The target is the viral A-type inclusion protein from Fulvivirga, possibly a single domain of it.

Target sequence: MKNLMTMVSTFMLFMACNPDQGGAYEKLVDVHNKAIEVHDELMLQMDNIYNYRQKVQKAVDSLAQNEGDHDTRLLKGREVIQHLQKADEEMMSWMNHHTMVPDSLESAADSVVIRVTKEQQKQYEGILMVDSLMKSSIAEAQSFLEN

Starting minibinder: SFEELLEELKRRLQEILDAGLEVFSRAKEIPEKRKEAIEIFRRFFMAYYNLAKVVAEIEHGGPEAYSEEEARAEFEKAYSEALSIYEELARLLE

The two are predicted to dock like this:
């Protein structure tokens, strides 16, 4: 309740204090918030990344014990593990390099807001790349385990 | 000086993020604790996000907007929340 009312009040204040005059600051906030929303959704998917990595690792360990290091399926399984690890690493890297947008930019010159928006657009593109890596690596793991 | 204060706050901001990421990187590898680690880390990252916003406001506003005492007070308030959640996360490794 209190947090919901606080969020509503904050939103209404932004609308009252920043009339829509071409929307430079509004666009900045939108880009920033979209990146955070994607990140939050991807955090829910991290369980899948770690569970599939564990399952594929078990299958790879069994193949290595029974087949040999040059077995084609063994090599594919190791590739899938690398892709799952890469998705995880890129998610951690994104969080480590994410930059913040101060509310006080609402009153800044448009040139400053536009420059920060370009920076935030790169952050958004970065988290979309993480989303793609997570989805593709999960699909590869599913395919590997089904075959 | 204000510049020295800001450098200190940025260092502490980076340090708590590094610590949270390190603990999470280890906790997520424990299957029975993985879901809990993810949930606690989501809360940690939100608290870190709020702390990072405080530091960004102090940096943008500068000494004209913040005395050193005010900047420290704002930082410590948000920092204590992030630290508390970090400690929750770290306890998963005990």
């Amino acid at each position: 309740m209190k947090n919901l009312m606080t969020m509503v009040s904050t939103f209404m204040l932004f609308m009252a204090c920043n009339p829509d005059q071409g929307g430079a600051y509004e666009k900045l906030v939108d880009v920033h918030n979209k990146a955070i929303e994607v990140h939050d959704e991807l955090m829910l998917q991290m369980d899948n990344i770690y569970n599939y990595r564990q399952k594929v690792q078990k299958a790879v360990d069994s193949l290595a014990q029974n087949e040999g290091d040059h077995d084609t399926r063994l090599l594919k399984g190791r590739e899938v593990i690398q892709h799952l690890q890469k998705a995880d690493e890129e998610m951690m890297s994104w969080m480590n390099h994410h930059t913040m947008v101060p509310d006080s930019l609402e009153s800044a010159a448009d040139s400053v807001v536009i420059r920060v928006t370009k920076e935030q657009q790169k952050q958004y593109e970065g988290i979309l790349m993480v989303d793609s890596l997570m989805k593709s690596s999960i699909a590869e793991a599913q395919s590997f385990l089904e075959n | 000086s204000f510049e020295e204060l800001l450098e200190e706050l940025k260092r502490r901001l980076q340090e708590i993020l590094d610590a949270g990421l390190e603990v999470f990187s280890r906790a997520k590898e424990i299957p029975e604790k993985r879901k809990e680690a993810i949930e606690i880390f989501r809360r940690f990252f939100m608290a870190y996000y709020n702390l990072a916003k405080v530091v960004a406001e102090i940096e943008h506003g500068g000494p004209e907007a913040y005395s050193e005492e005010e900047a420290r007070a704002e930082f410590e308030k948000a920092y204590s929340e992030a630290l508390s959640i970090y400690e929750e996360l770290a306890r998963l490794l005990e």

Every structure and binding outcome here is a computer prediction, and none is measured.

The first candidate changes proline 31 to glutamate, in the binder's loop. Predicted affinity is higher. Pro31 only grazes the target's Gln54, whereas Glu31 hydrogen-bonds to it. Proline has no polar side chain to offer the glutamine amide, so the new bond is a plausible source of the gain. This candidate becomes the running best.

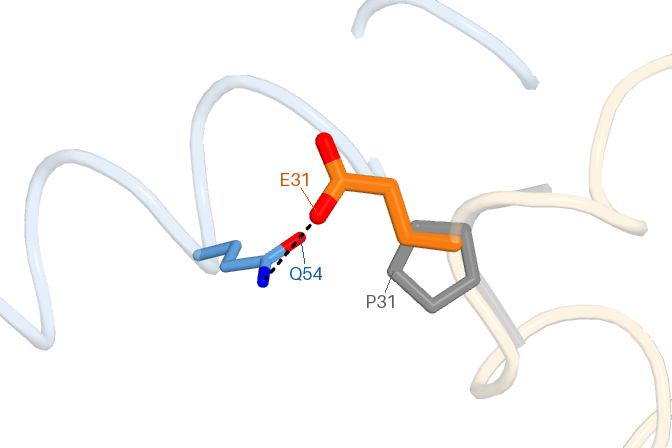
Proline 31 to glutamate beside Gln54, with the old side chain gray, the new one orange and target residues blue. Dashes in these pictures mark polar contacts in a single prediction; the text follows the consensus of the predictions, so the two can differ.

Next, tyrosine 49 to glutamate and glutamate 57 to histidine, both in the binder's second helix, lower predicted affinity. Tyr49 hydrogen-bonds to the target's His32 and also rests against Ile36 and Met100, but Glu49 keeps only Met100. His57 stays with the target's Pro102 and Asp103 while losing the hydrogen bonds to Ser104. Either loss could matter, and neither mutation is kept.

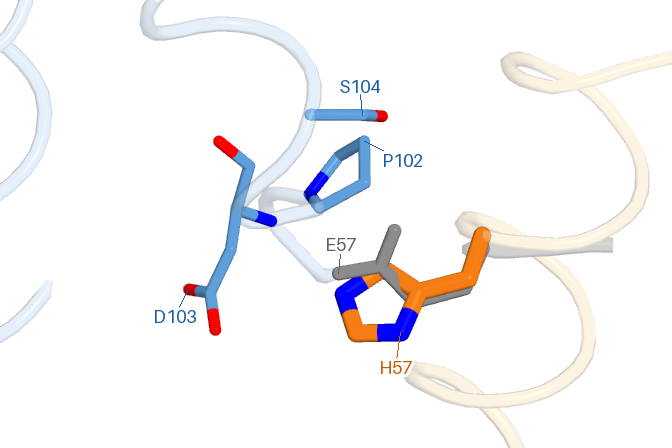
Glutamate 57 to histidine, with the target's Pro102, Asp103 and Ser104.

With leucine 21 to valine in the first helix and phenylalanine 45 to glutamate in the second, predicted affinity is far lower. Leu21 normally lies against the target's Asn96, and Phe45 against His39 and Met95. The candidate has no reliable bound arrangement from which to read new contacts. Burying a charge in place of a ring is probably costly, though shortening Leu21 may contribute. Both are discarded.

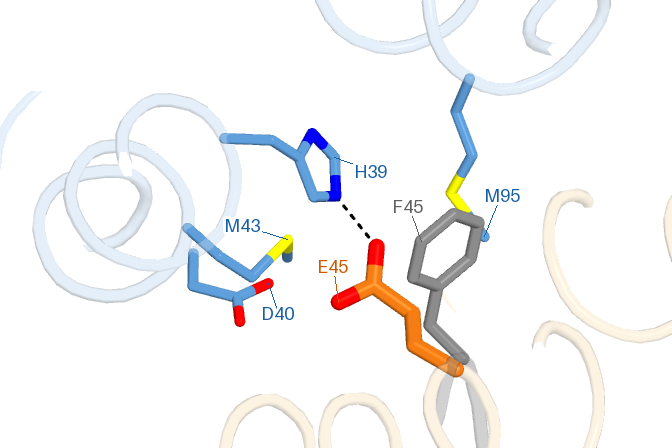
Phenylalanine 45 to glutamate, with the target's His39, Asp40, Met43 and Met95.

Arginine 42 to leucine with glutamate 57 to isoleucine brings a large drop in predicted affinity. In the second helix, Leu42 still reaches the target's Met43 but gives up arginine's salt bridge to Asp40 and its contact with Leu44. Ile57 merely brushes Asp103, losing glutamate's hydrogen bonds to the target's Asp103 backbone and Ser104. Hydrocarbon side chains seem a poor match for these polar partners, although the two effects cannot be separated. The pair is dropped.

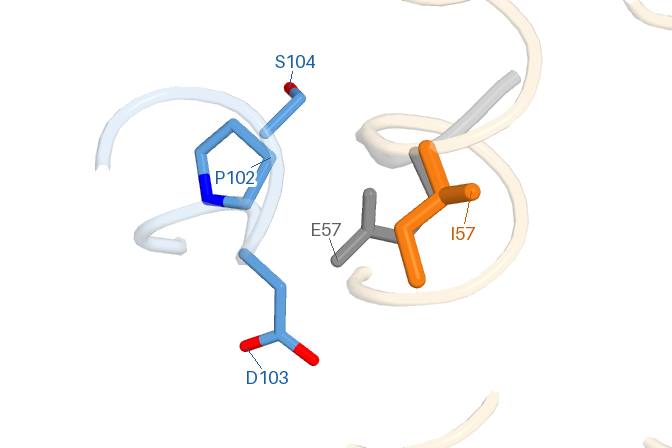
Glutamate 57 to isoleucine near the target's Pro102, Asp103 and Ser104.

Predicted affinity is lower for lysine 53 to isoleucine, also in the second helix. Both side chains touch the target's Met100, but only lysine forms a salt bridge with Asp103. The binder's Ala56 also slips off Met100. Lysine's combination of a slender stem and a charged tip appears to suit these adjacent greasy and acidic residues, and it stays.

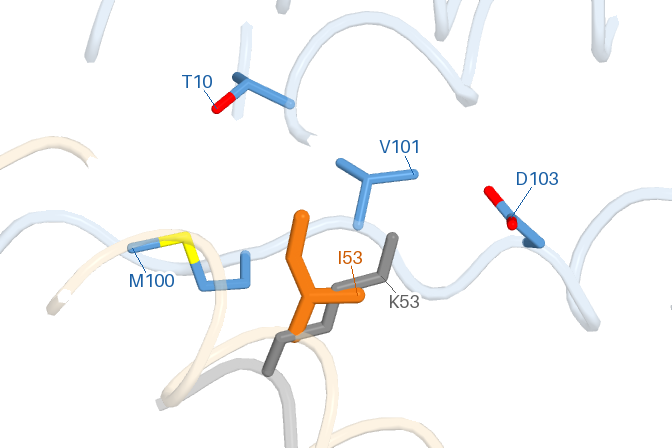
Lysine 53 to isoleucine, with the target's Met100, Val101 and Asp103.

Changing isoleucine 38 to phenylalanine leaves predicted affinity much lower. From the second helix, Ile38 fits among the target's Met43, Met46, Asp47 and Tyr50. Phe38 misses Asp47, as the binder's Lys35 now does, and the binder's Arg34 loses a hydrogen bond to the target's Gln54. The ring may be too bulky for this site, displacing its neighbors. Isoleucine is retained.

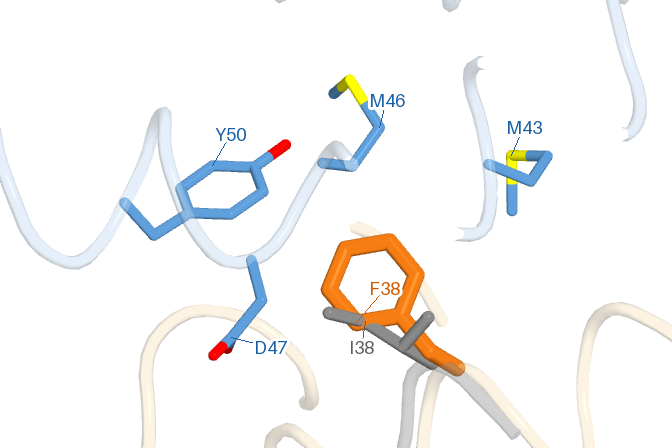
Isoleucine 38 to phenylalanine among the target's Met43, Met46, Asp47 and Tyr50.

Phenylalanine 24 to methionine, in the first helix, gives lower predicted affinity. Phe24 sits against the target's Tyr50 and Met92, while Met24 has just a glancing contact with Tyr50. A flexible chain apparently cannot replace the ring's broad face, even though both are hydrophobic. The running best is unchanged.

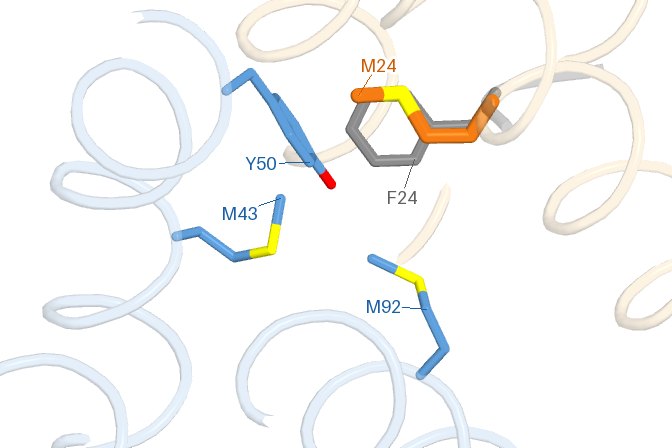
Phenylalanine 24 to methionine, with the target's Met43, Tyr50 and Met92.

For phenylalanine 41 to serine, predicted affinity falls. This second-helix ring spans the target's Met43 and Met95, and the small, polar serine hardly reaches Met43. The binder's Leu21 and Phe24 pick up methionine contacts, but its Ile38, Phe45 and Tyr49 each lose an interaction. This suggests that Phe41 fills a hydrophobic space and helps seat the helix. Serine is set aside.

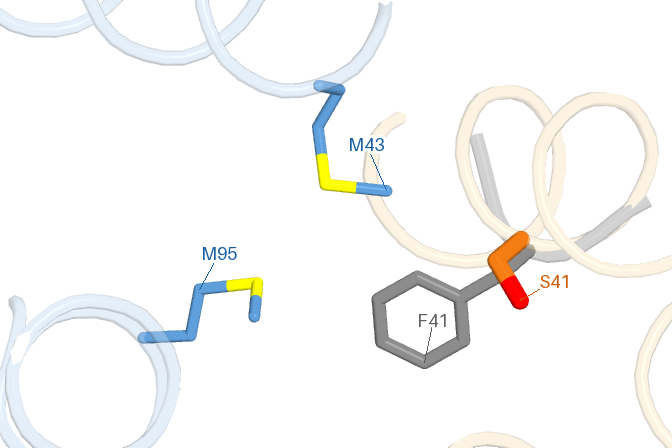
Phenylalanine 41 to serine beside the target's Met43 and Met95.

A candidate combining tyrosine 49 to phenylalanine and alanine 56 to leucine has lower predicted affinity. Lacking the hydroxyl, Phe49 loses the target's His32, though it keeps Ile36 and Met100 and adds His98. Farther along the second helix, Leu56 meets the target's Met100 and Pro102, just as alanine does. The missing hydrogen bond or the extra bulk could be responsible, and neither mutation carries forward.

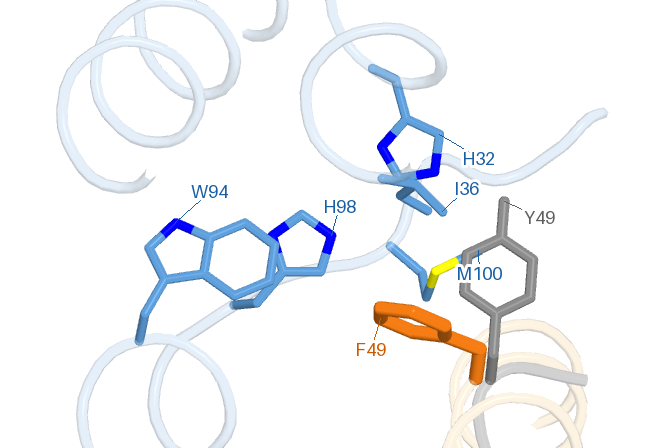
Tyrosine 49 to phenylalanine, with the target's His32, Ile36, His98 and Met100.

Pairing glutamate 29 to glutamine with tyrosine 49 to phenylalanine lowers predicted affinity. In the first helix, neutral Gln29 cannot keep glutamate's salt bridge to the target's Arg53, and only skims that residue and Tyr50. Phe49 again trades the target's His32 for His98. Its presence in both weaker candidates casts suspicion on it without isolating its effect. Both mutations are left behind.

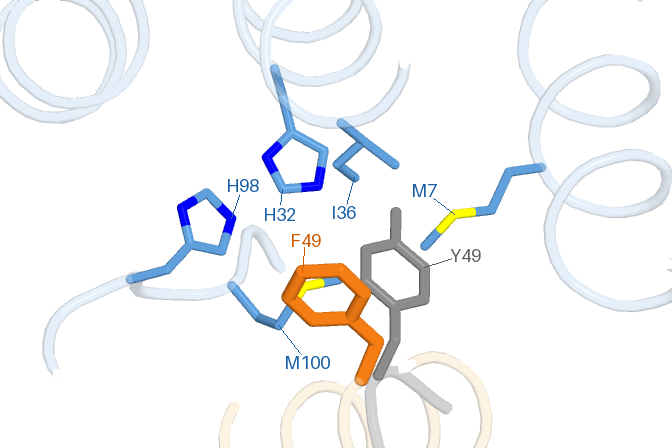
Tyrosine 49 to phenylalanine near the target's His32, Ile36, His98 and Met100.

Tyrosine 49 to arginine, together with glycine 61 to glutamine, raises predicted affinity. Arg49 gives up the target's His32 but lies along Ile36, His98 and Met100 and forms a salt bridge with Asp40, which the binder's Arg42 relinquishes. Gln61 touches the target's Ser104, where glycine has no steady contact, and the binder's His60 gains Leu105. Replacing glycine may also steady the second helix. The credit belongs to the pair, and both enter the running best.

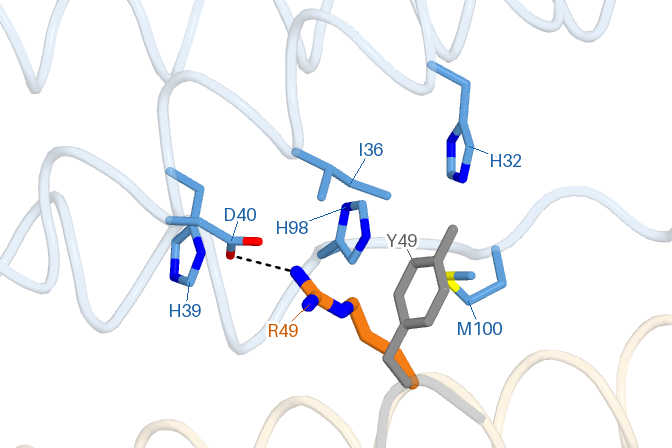
Tyrosine 49 to arginine, with the target's His32, Ile36, Asp40, His98 and Met100.

Predicted affinity is about the same after lysine 28 to arginine. At this first-helix position, either residue rests on the target's Tyr50, forms a salt bridge with Asp88 and sits near the like-charged Arg53. Arginine adds a hydrogen bond to Tyr50 without evident benefit, so the two positive side chains seem interchangeable. Lys28 stays.

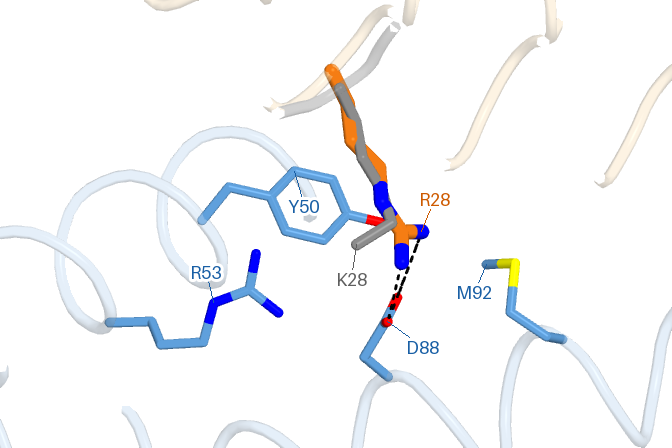
Lysine 28 to arginine, with the target's Tyr50, Arg53, Asp88 and Met92.

Phenylalanine 45 to tyrosine plus arginine 49 to histidine leaves predicted affinity essentially level. Tyr45 keeps the target's His39 and Met95, loses His98 and hydrogen-bonds to the Met95 backbone. His49 holds the target's His98 and Met100 but loses Ile36 and the Asp40 salt bridge. That bridge therefore looks dispensable, at least alongside Tyr45. The pair is not adopted.

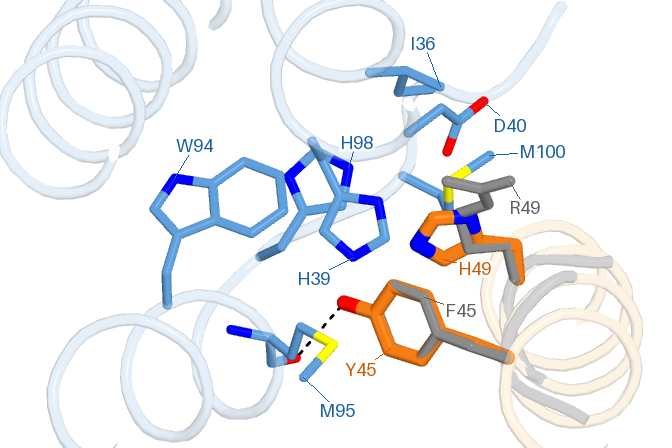
Phenylalanine 45 to tyrosine and arginine 49 to histidine, with the target's Ile36, His39, Asp40, Met95, His98 and Met100.

Lysine 35 to histidine and glutamine 61 to leucine make little difference to predicted affinity. Early in the second helix, His35 hydrogen-bonds to the target's Asp47, which lysine simply touches. Leu61 meets the target's Ser104 as glutamine does, suggesting that this contact needs no amide. The running best stands.

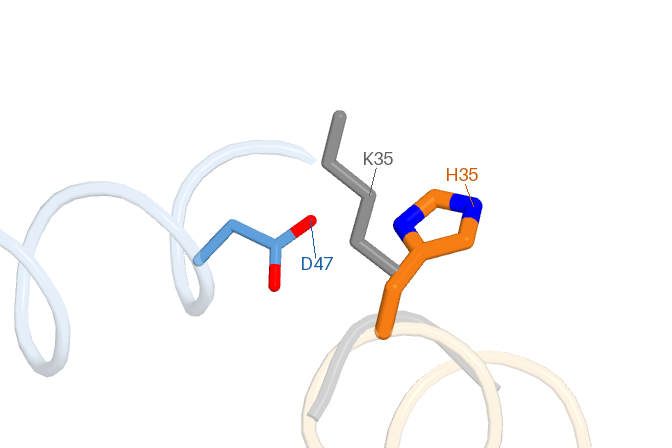
Lysine 35 to histidine beside the target's Asp47.

With arginine 49 to tyrosine and lysine 53 to tryptophan, predicted affinity is lower. Tyr49 recovers the hydrogen bond to the target's His32 but surrenders the Asp40 salt bridge. Trp53 touches the target's Met100 and Asp103 with no charge to pair with the latter. Since position 49 has already tolerated losing its bridge, Trp53 is a reasonable suspect, though untested alone. Neither is kept.

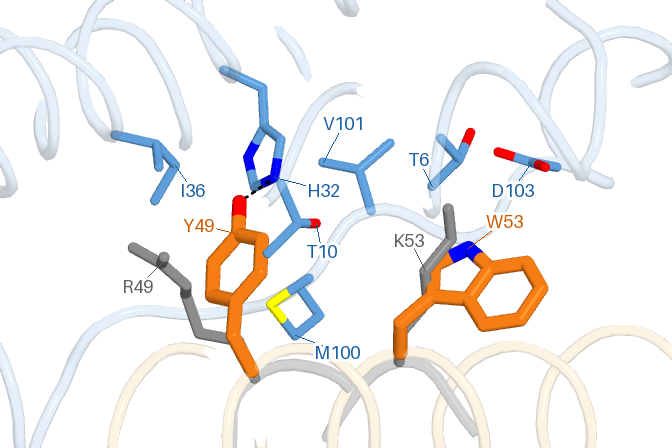
Arginine 49 to tyrosine and lysine 53 to tryptophan, with the target's His32, Ile36, Met100 and Asp103.

On its own, phenylalanine 45 to tyrosine leaves predicted affinity about unchanged. The ring still lies against the target's His39 and Met95, and the hydrogen bond to the Met95 backbone reappears. However, both Tyr45 and the binder's Arg49 lose the target's His98, so gains and losses may cancel. Phe45 remains.

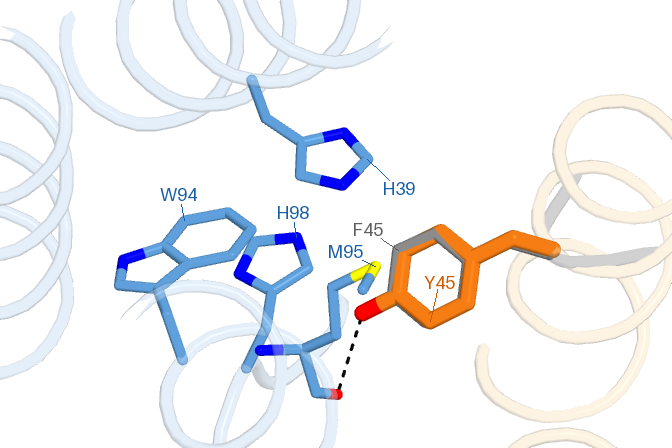
Phenylalanine 45 to tyrosine, with the target's His39, Trp94, Met95 and His98.

Glutamate 29 to tyrosine yields similar predicted affinity. The salt bridge to the target's Arg53 dwindles to a faint contact. Meanwhile the binder's Lys28 gains a hydrogen bond to the target's Tyr50, and its Arg34 gains a salt bridge with Asp47. These shifts may compensate, or the original bridge may be worth little. The running best keeps Glu29.

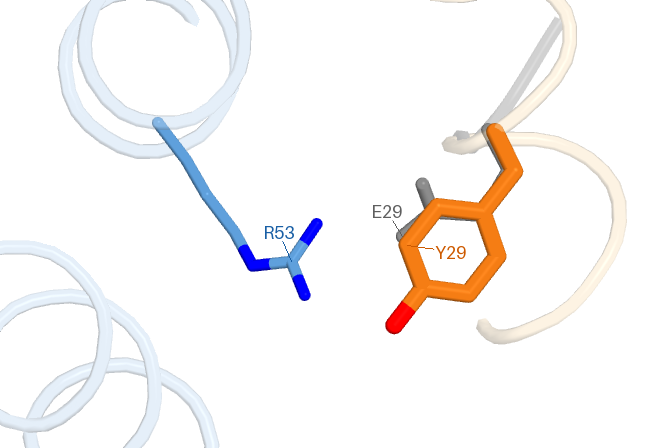
Glutamate 29 to tyrosine beside the target's Arg53.

Alanine 52 to threonine with lysine 53 to arginine results in lower predicted affinity. Both second-helix positions still touch the target's Met100, and the new arginine preserves the salt bridge to Asp103. The contacts do not explain the decline, and the pair is discarded.

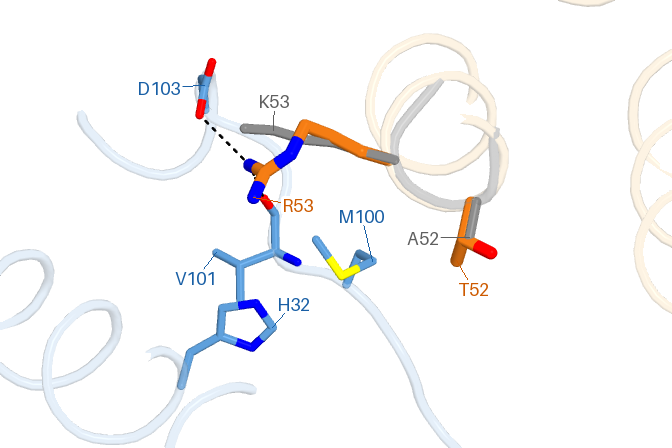
Alanine 52 to threonine and lysine 53 to arginine, with the target's His32, Met100, Val101 and Asp103.

The best design overall carries proline 31 to glutamate, tyrosine 49 to arginine and glycine 61 to glutamine. Its predicted affinity is far higher than that of the start, and its interface is modelled with confidence.

Final sequence: SFEELLEELKRRLQEILDAGLEVFSRAKEIEEKRKEAIEIFRRFFMAYRNLAKVVAEIEHQGPEAYSEEEARAEFEKAYSEALSIYEELARLLE

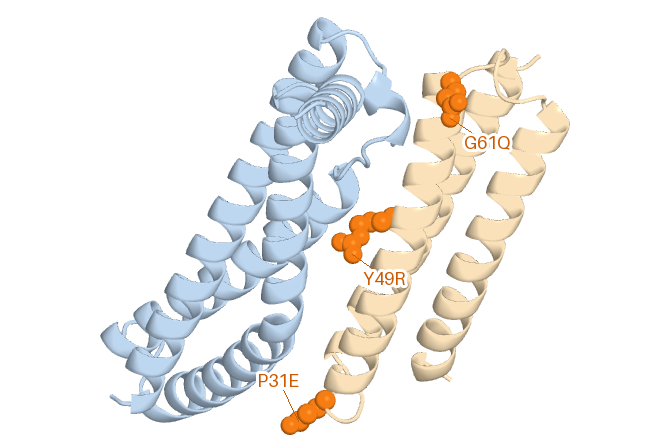
The final complex, with the target pale blue, the binder pale orange and the mutated side chains as orange spheres.

The predictions favor a closely fitted hydrophobic center on the binder: Phe24 against the target's Met92, Ile38 against Met46 and Tyr50, Phe41 against Met43 and Met95, and phenylalanine or tyrosine at binder position 45 against His39 and Met95. Around it, they favor Glu31 for the target's Gln54, a positive residue at binder position 28 for Asp88, Lys53 for Asp103, and Glu57 for the Asp103 backbone and Ser104. Arg49 and Gln61 are favored as a pair, though histidine at 49 and leucine at 61 are each tolerated in other combinations.

The predictions argue against enlarging the binder's Ile38, removing its rings at 24 or 41, or putting isoleucine at 53. With less certainty, because the mutations come in pairs, they also disfavor glutamate at 45 or 49, phenylalanine at 49, leucine at 42, larger residues at 52 or 56, and replacing Glu57. An added hydrogen bond does not by itself ensure higher predicted affinity.